User: A phenylalanine on a helix of my target, a bacterial DM2 domain-containing protein, is ringed by side chains from a 94-residue minibinder.

Target sequence: MAAKNNALNKPVTLSSELENVVGKGPMTRAQVTSKVWEHIKANDLQDANDRRMINPDAKLGAVIGKDQISMFKMTAAVSKHLT

Starting binder: LRRAKRKAAKVLNKIIIQLTKLYNRTGDDDVEDLIDVIKEVASEPDGSGITARSAIMVWLFLSDVMQKHAGHKKIMKKLEPLSDQLFDLSDELQ

Predicted starting complex, target first:
């Protein structure tokens, strides 16, 4: 479904830390975003009291830091691991 | 679910309006790309093609764009409540 080369469909290179979470790249930004979200859901990383907050596990923590972070701020942290 | 999808379509279209203003002010291709993604996700006027997965994907991309352009305060003040609504709707659609 890549009829256009936009930023979401253009392949990006991932850091090794991010590959531990989402799988080996290269892959599109859309694929990275989807797989990060799947990791969060599969491991119940959303805070029970505030679903906008993420409590990272060890793998995701290598990418976004180990402390609780808002899902909003998480997106910028993940983007730093793309080139 | 039909009501939540219809609300999501309305929210996404309002987001497009603000992102278009942002693109016109910045020329940032990431903003244009997000507009295109939202148009694909919300291609049906009643929102019937919107899923929890597509809504959260848009929300995550929108969050990145908002942080990149946080200095455009008038646009961000419009986007913030829309972003909150989109997140809540994505949770409803699960």
């Amino acid at each position: 479904m890549a009829a256009k080369n936009n930023a979401l469909n253009k392949p990006v290179t991932l850091s090794s830390e991010l590959e531990n979470v989402v799988g080996k790249g290269p892959m599109t930004r859309a694929q990275v975003t989807s797989k990060v979200w799947e990791h969060i859901k599969a491991n119940d990383l959303q805070d029970a009291n505030d679903r906008r907050m993420i409590n990272p596990d060890a793998k995701l923590g290598a990418v976004i830091g180990k402390d609780q972070i808002s899902m909003f701020k998480m997106t910028a942290a993940v983007s730093k691991h793309l080139t | 679910l039909r009501r939540a999808k219809r609300k999501a379509a309305k929210v996404l279209n309002k987001i497009i309006i603000q992102l278009t203003k942002l693109y016109n002010r910045t020329g940032d291709d990431d903003v244009e790309d997000l507009i295109d993604v939202i148009k694909e996700v919300a291609s049906e006027p009643d929102g019937s093609g919107i899923t929890a997965r597509s809504a959260i994907m848009v929300w995550l991309f929108l969050s990145d764009v908002m942080q990149k352009h946080a200095g455009h305060k008038k646009i961000m003040k419009k986007l913030e409540p829309l972003s909150d609504q989109l997140f809540d709707l994505s949770d409803e659609l699960q």

How do they fit together?

Reply: That residue is the target's Phe72. Binder helix 3 lies across it and the neighbouring helical surface, helix 2 meets the target's N-terminal loop, and helix 4 meets the loop carrying Arg51 and Arg52. All structures and binding effects here are computed predictions, not measurements.

User: With the starting binder as the parent sequence, what does R53E do in helix 3?

Reply: Predicted binding is essentially unchanged, and the parent sequence stays. Arg53 hydrogen-bonds to target Ser34 and forms a salt bridge with Glu38. The variant has no reliable pose, and those contacts do not explain why charge reversal is tolerated.

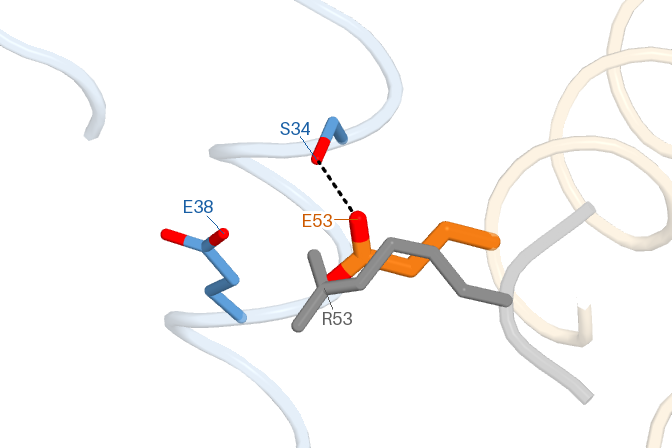
R53E beside target Ser34 and Glu38, with the old side chain gray, the new one orange and target residues blue. Each close-up shows one of several predicted models, with close polar atoms joined by dashes; the description keeps to bonds found in a majority of the models.

User: What about Q67Y, further along that helix?

Reply: This variant scores below the parent sequence. Gln67 rests against target Phe72 and hydrogen-bonds to its backbone and to Thr75. Tyrosine's placement is uncertain, but its ring probably cannot reproduce the amide's bonding geometry.

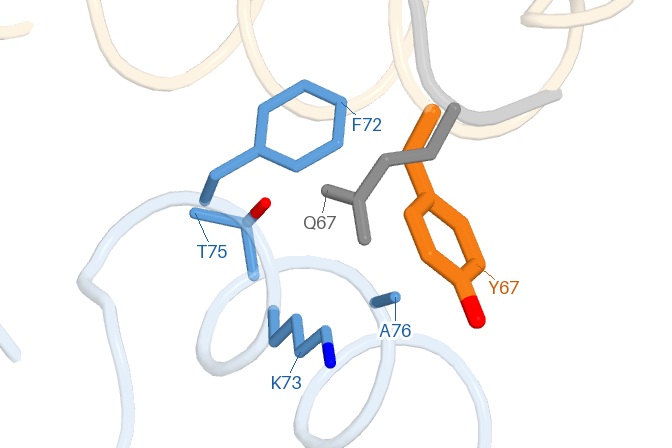
Q67Y with target Phe72, Lys73, Thr75 and Ala76.

User: And D64Y, a turn earlier?

Reply: Predicted affinity falls. Asp64 pairs with target Arg29, hydrogen-bonds to Ser79 and has a backbone hydrogen bond with Thr75. No dependable pose emerges, though tyrosine may be too large for this polar spot.

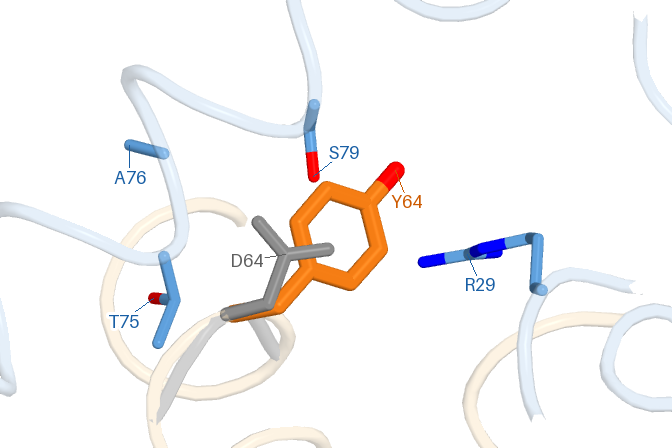
D64Y laid onto the parent's pose, with target Arg29, Thr75, Ala76 and Ser79.

User: How does S63Q fare next door?

Reply: It is expected to be a weaker binder. The small Ser63 fits against target Phe72 and Thr75. Glutamine might crowd them, although the modelled complex is too uncertain to show this.

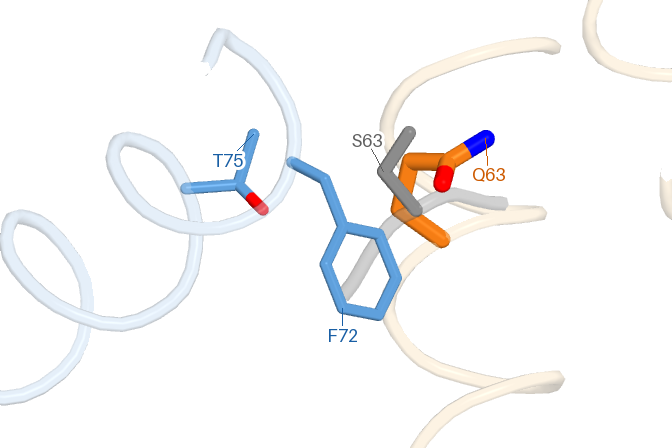
S63Q with target Phe72 and Thr75.

User: What does D33F do in helix 2?

Reply: It scores about level with the parent sequence and is not kept. Asp33 touches target Asn6 and Ala7 and hydrogen-bonds to the Ala7 backbone, whereas phenylalanine lies against Ala7 and Leu8. The nonpolar contact may roughly repay the lost bond.

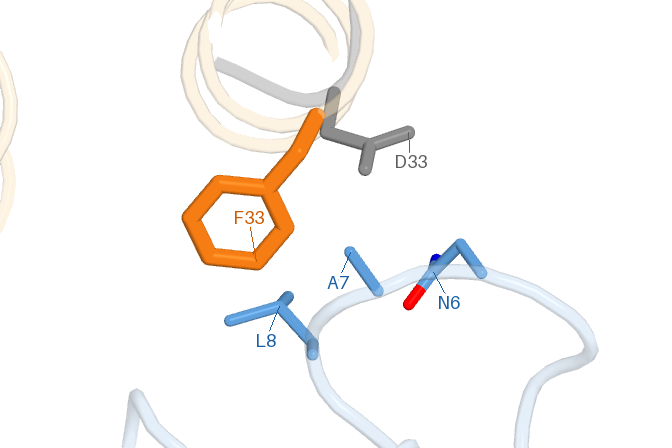
D33F with target Asn6, Ala7 and Leu8.

User: And D91A in helix 4?

Reply: Predicted binding is reduced. Asp91 lies against target Arg51 and forms a salt bridge with it. The variant cannot be placed reliably, but losing that charge pair is a likely cause.

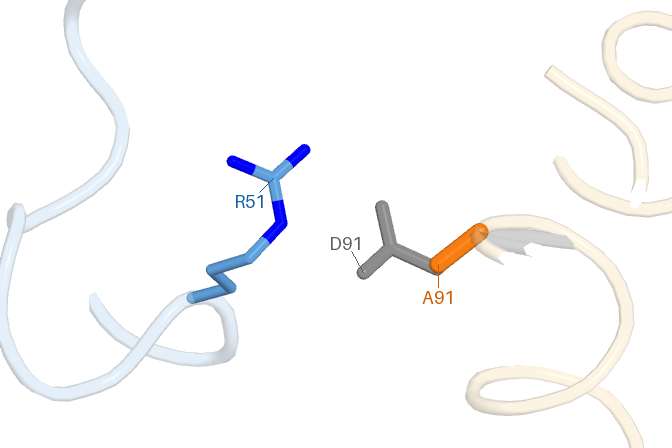
D91A overlaid on the parent's pose, with target Arg51.

User: What happens with D30V in helix 2?

Reply: Predicted affinity rises sharply, and this variant becomes the parent sequence. Asp30's salt bridge with target Arg29 gives way to a valine that only grazes Ala7. Elsewhere, binder Met57 gains contact with target Thr33 and Ser34, so the benefit may come from better seating of helix 3. A modelled salt bridge is not always worth keeping.

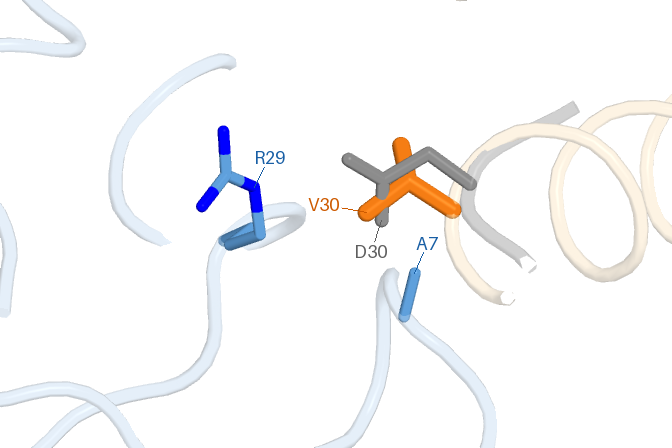
D30V with target Ala7 and Arg29.

User: With Val30 in place, what does Q67D do?

Reply: Predicted binding is much weaker. In this parent, Gln67 touches target Phe72 and Ala76 and keeps its hydrogen bonds to the Phe72 backbone and Thr75. The variant's pose is unresolved, but aspartate is shorter and cannot donate hydrogen bonds, which probably breaks that arrangement.

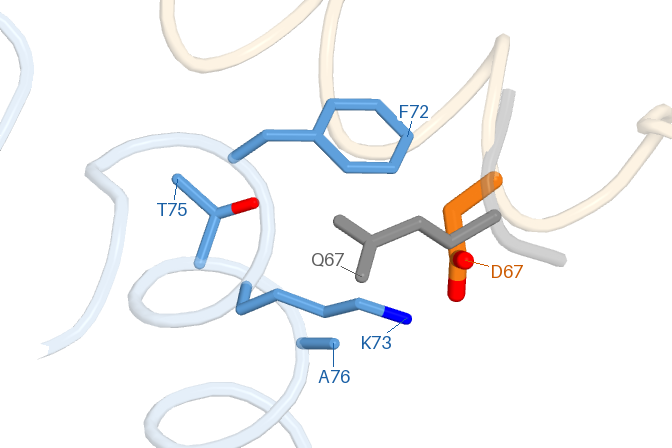
Q67D with target Phe72, Lys73, Thr75 and Ala76.

User: How about F87Q in helix 4?

Reply: It scores far below the parent sequence. Phe87 nestles against target Arg51, Arg52 and Met71, and an aromatic face suits such long side chains. Polar glutamine probably cannot replace that surface, though there is no trustworthy pose to check.

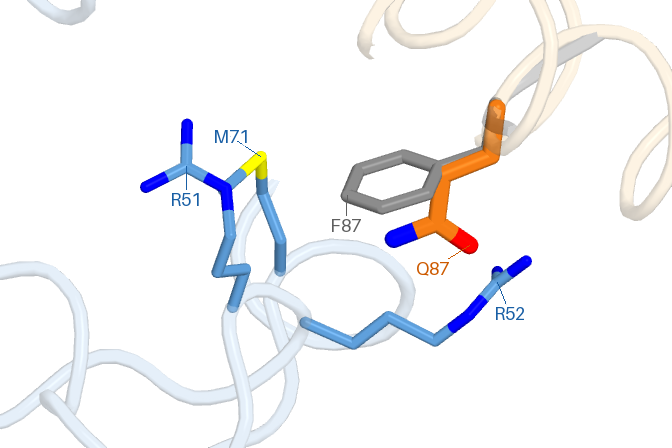
F87Q laid onto the parent's pose, with target Arg51, Arg52 and Met71.

User: What does D64Y do in the Val30 background?

Reply: Predicted affinity falls steeply. Here Asp64 has no salt bridge to target Arg29, but retains its hydrogen bond to Ser79 and the backbone bond with Thr75. The tyrosine variant again lacks a clear pose. Its loss in both backgrounds suggests that size or hydrogen bonding matters beyond the charge pair.

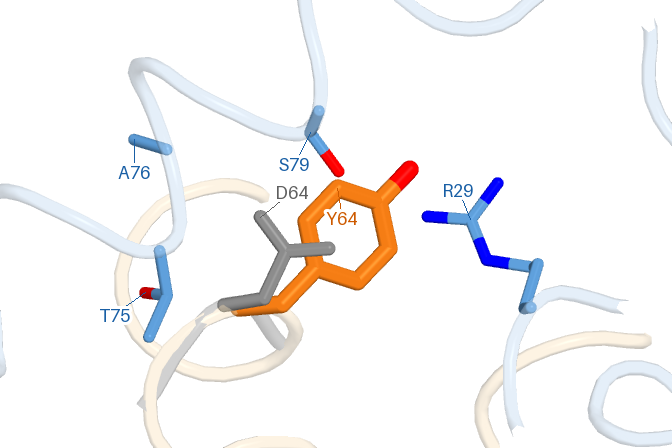
D64Y overlaid on the Val30 parent's pose, with target Arg29, Thr75, Ala76 and Ser79.

User: And the mutation Q67A?

Reply: Predicted binding is greatly reduced. A methyl group cannot make Gln67's hydrogen bonds to target Phe72 and Thr75, and the variant's placement is uncertain. With larger, charged and smaller replacements all scoring lower, glutamine's reach and amide both seem important.

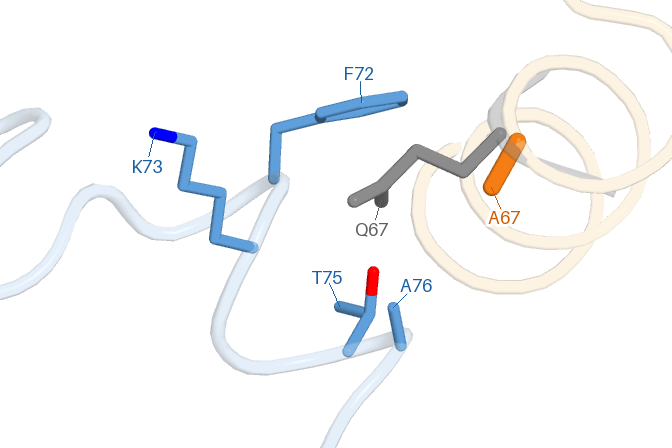
Q67A with target Phe72, Lys73, Thr75 and Ala76.

User: What about F61I in helix 3?

Reply: This variant is expected to be a much stronger binder, so F61I joins D30V in the parent sequence. Phe61 contacts target Leu8, Arg29, Ala30 and Thr33, while isoleucine keeps only Leu8. Binder Leu60, however, now reaches target Trp37. The bulky ring may have propped the helix away from the target.

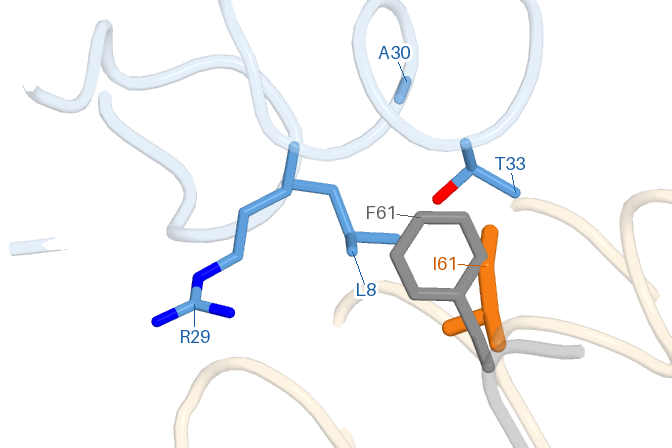
F61I with target Leu8, Arg29, Ala30 and Thr33.

User: How does D33A fare in helix 2?

Reply: Predicted binding is improved, and the mutation is carried forward. In this parent, Asp33 touches target Asn6 and Leu8 and hydrogen-bonds to the backbone of Ala7 and Leu8. Alanine keeps the packing without those bonds, and binder Met57 gains contact with target Trp37. A small, uncharged side chain may let the surfaces settle closer.

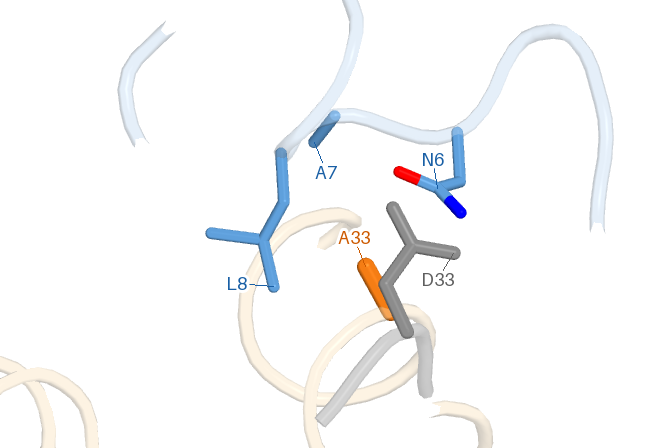
D33A with target Asn6, Ala7 and Leu8.

User: What does A33W do at that position?

Reply: It scores far below the parent sequence. Ala33 sits against target Asn6 and Leu8, and tryptophan yields no convincing pose. Crowding is plausible, but phenylalanine is tolerated in the starting binder, so any size limit would depend on the background.

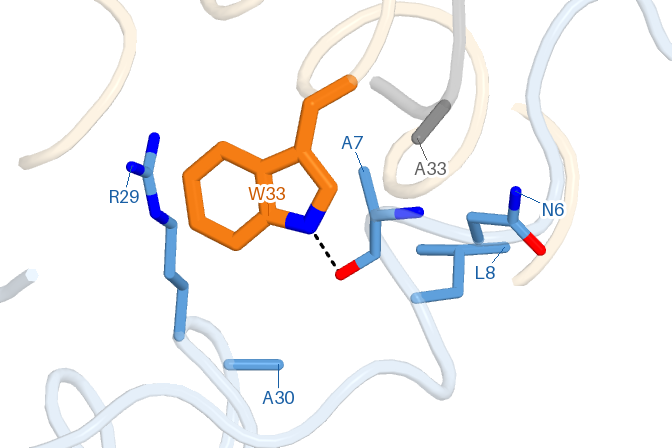
A33W with target Asn6, Ala7, Leu8, Arg29 and Ala30.

User: And A33M?

Reply: Predicted binding is much weaker. Methionine is flexible, yet it may still need more room than alanine occupies beside target Asn6 and Leu8 in this parent. Its own contacts cannot be assigned reliably.

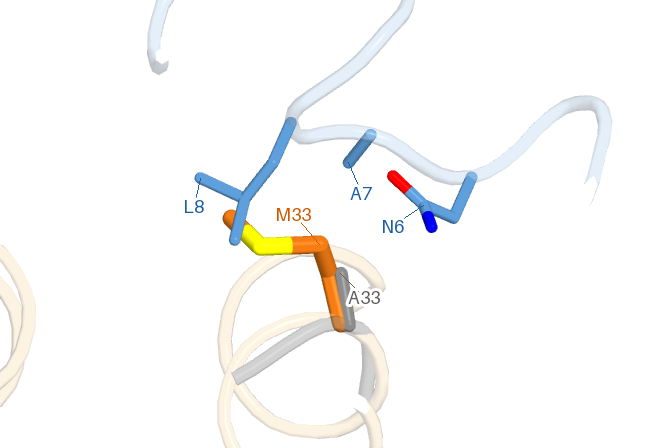
A33M laid onto the parent's pose, with target Asn6, Ala7 and Leu8.

User: What about A33V?

Reply: Predicted affinity falls a long way, so Ala33 stays. Valine branches close to the backbone and favors helices less than alanine does. Either property could disturb the fit against target Asn6 and Leu8, and the uncertain pose cannot distinguish them.

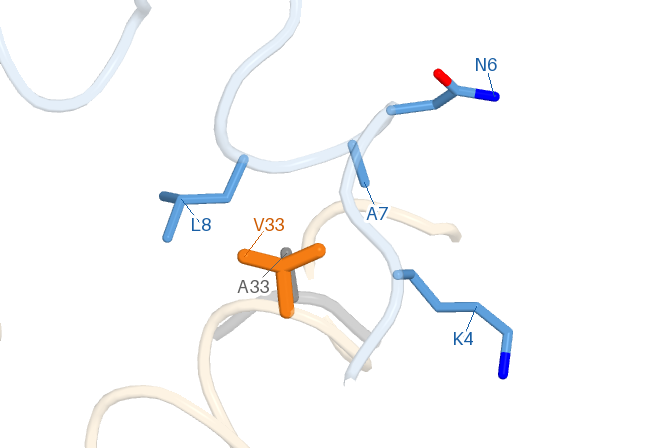
A33V with target Lys4, Asn6, Ala7 and Leu8.

User: Which design ranks highest overall?

Reply: D30V+D33A+F61I scores far above the starting binder, and its interface is predicted with confidence.

Final sequence: LRRAKRKAAKVLNKIIIQLTKLYNRTGDDVVEALIDVIKEVASEPDGSGITARSAIMVWLILSDVMQKHAGHKKIMKKLEPLSDQLFDLSDELQ

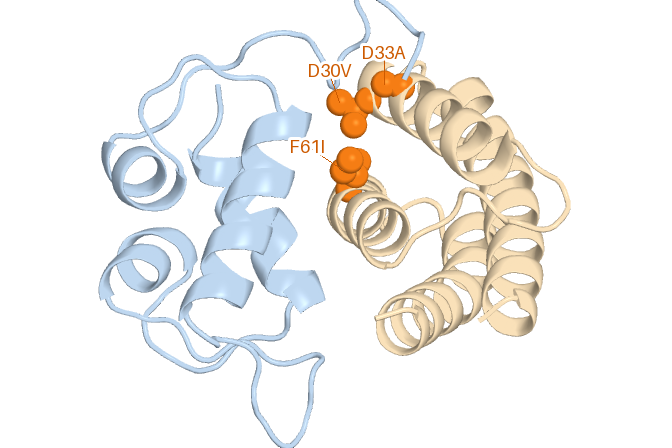
The whole final complex, with the target pale blue, the binder pale orange and side chains that differ from the start as orange spheres.

User: What does this target want from a binder?

Reply: The predictions favor a nonpolar face on helix 3 with well-placed polar groups beside it. Binder Ile56, Met57 and Leu60 cover target Trp37, while binder Trp59 and Met66 meet target Phe72, although none of these positions is varied here. Nearby, the preferred binder residues are a small serine at 63, an aspartate at 64 bonding to target Ser79, and a glutamine at 67 bonding to target Thr75 and the Phe72 backbone. At 61, isoleucine against target Leu8 is favored over phenylalanine.

On helix 4, they favor an aromatic Phe87 against target Arg51, Arg52 and Met71, and an acidic Asp91 paired with Arg51. Binder Asp84 and Asp88 pair with target Arg52, but their contribution is untested. On helix 2, compact uncharged residues suit the target's N-terminal loop: valine at 30 and alanine at 33.

The predictions argue against enlarging Ala33 once Val30 and Ile61 are present, adding bulk at 63 or 64, replacing Gln67, or removing the ring at 87 or the charge at 91. They also caution against judging a residue by its own contacts alone, since each retained mutation gives up local interactions while Met57 or Leu60 gains packing on the target.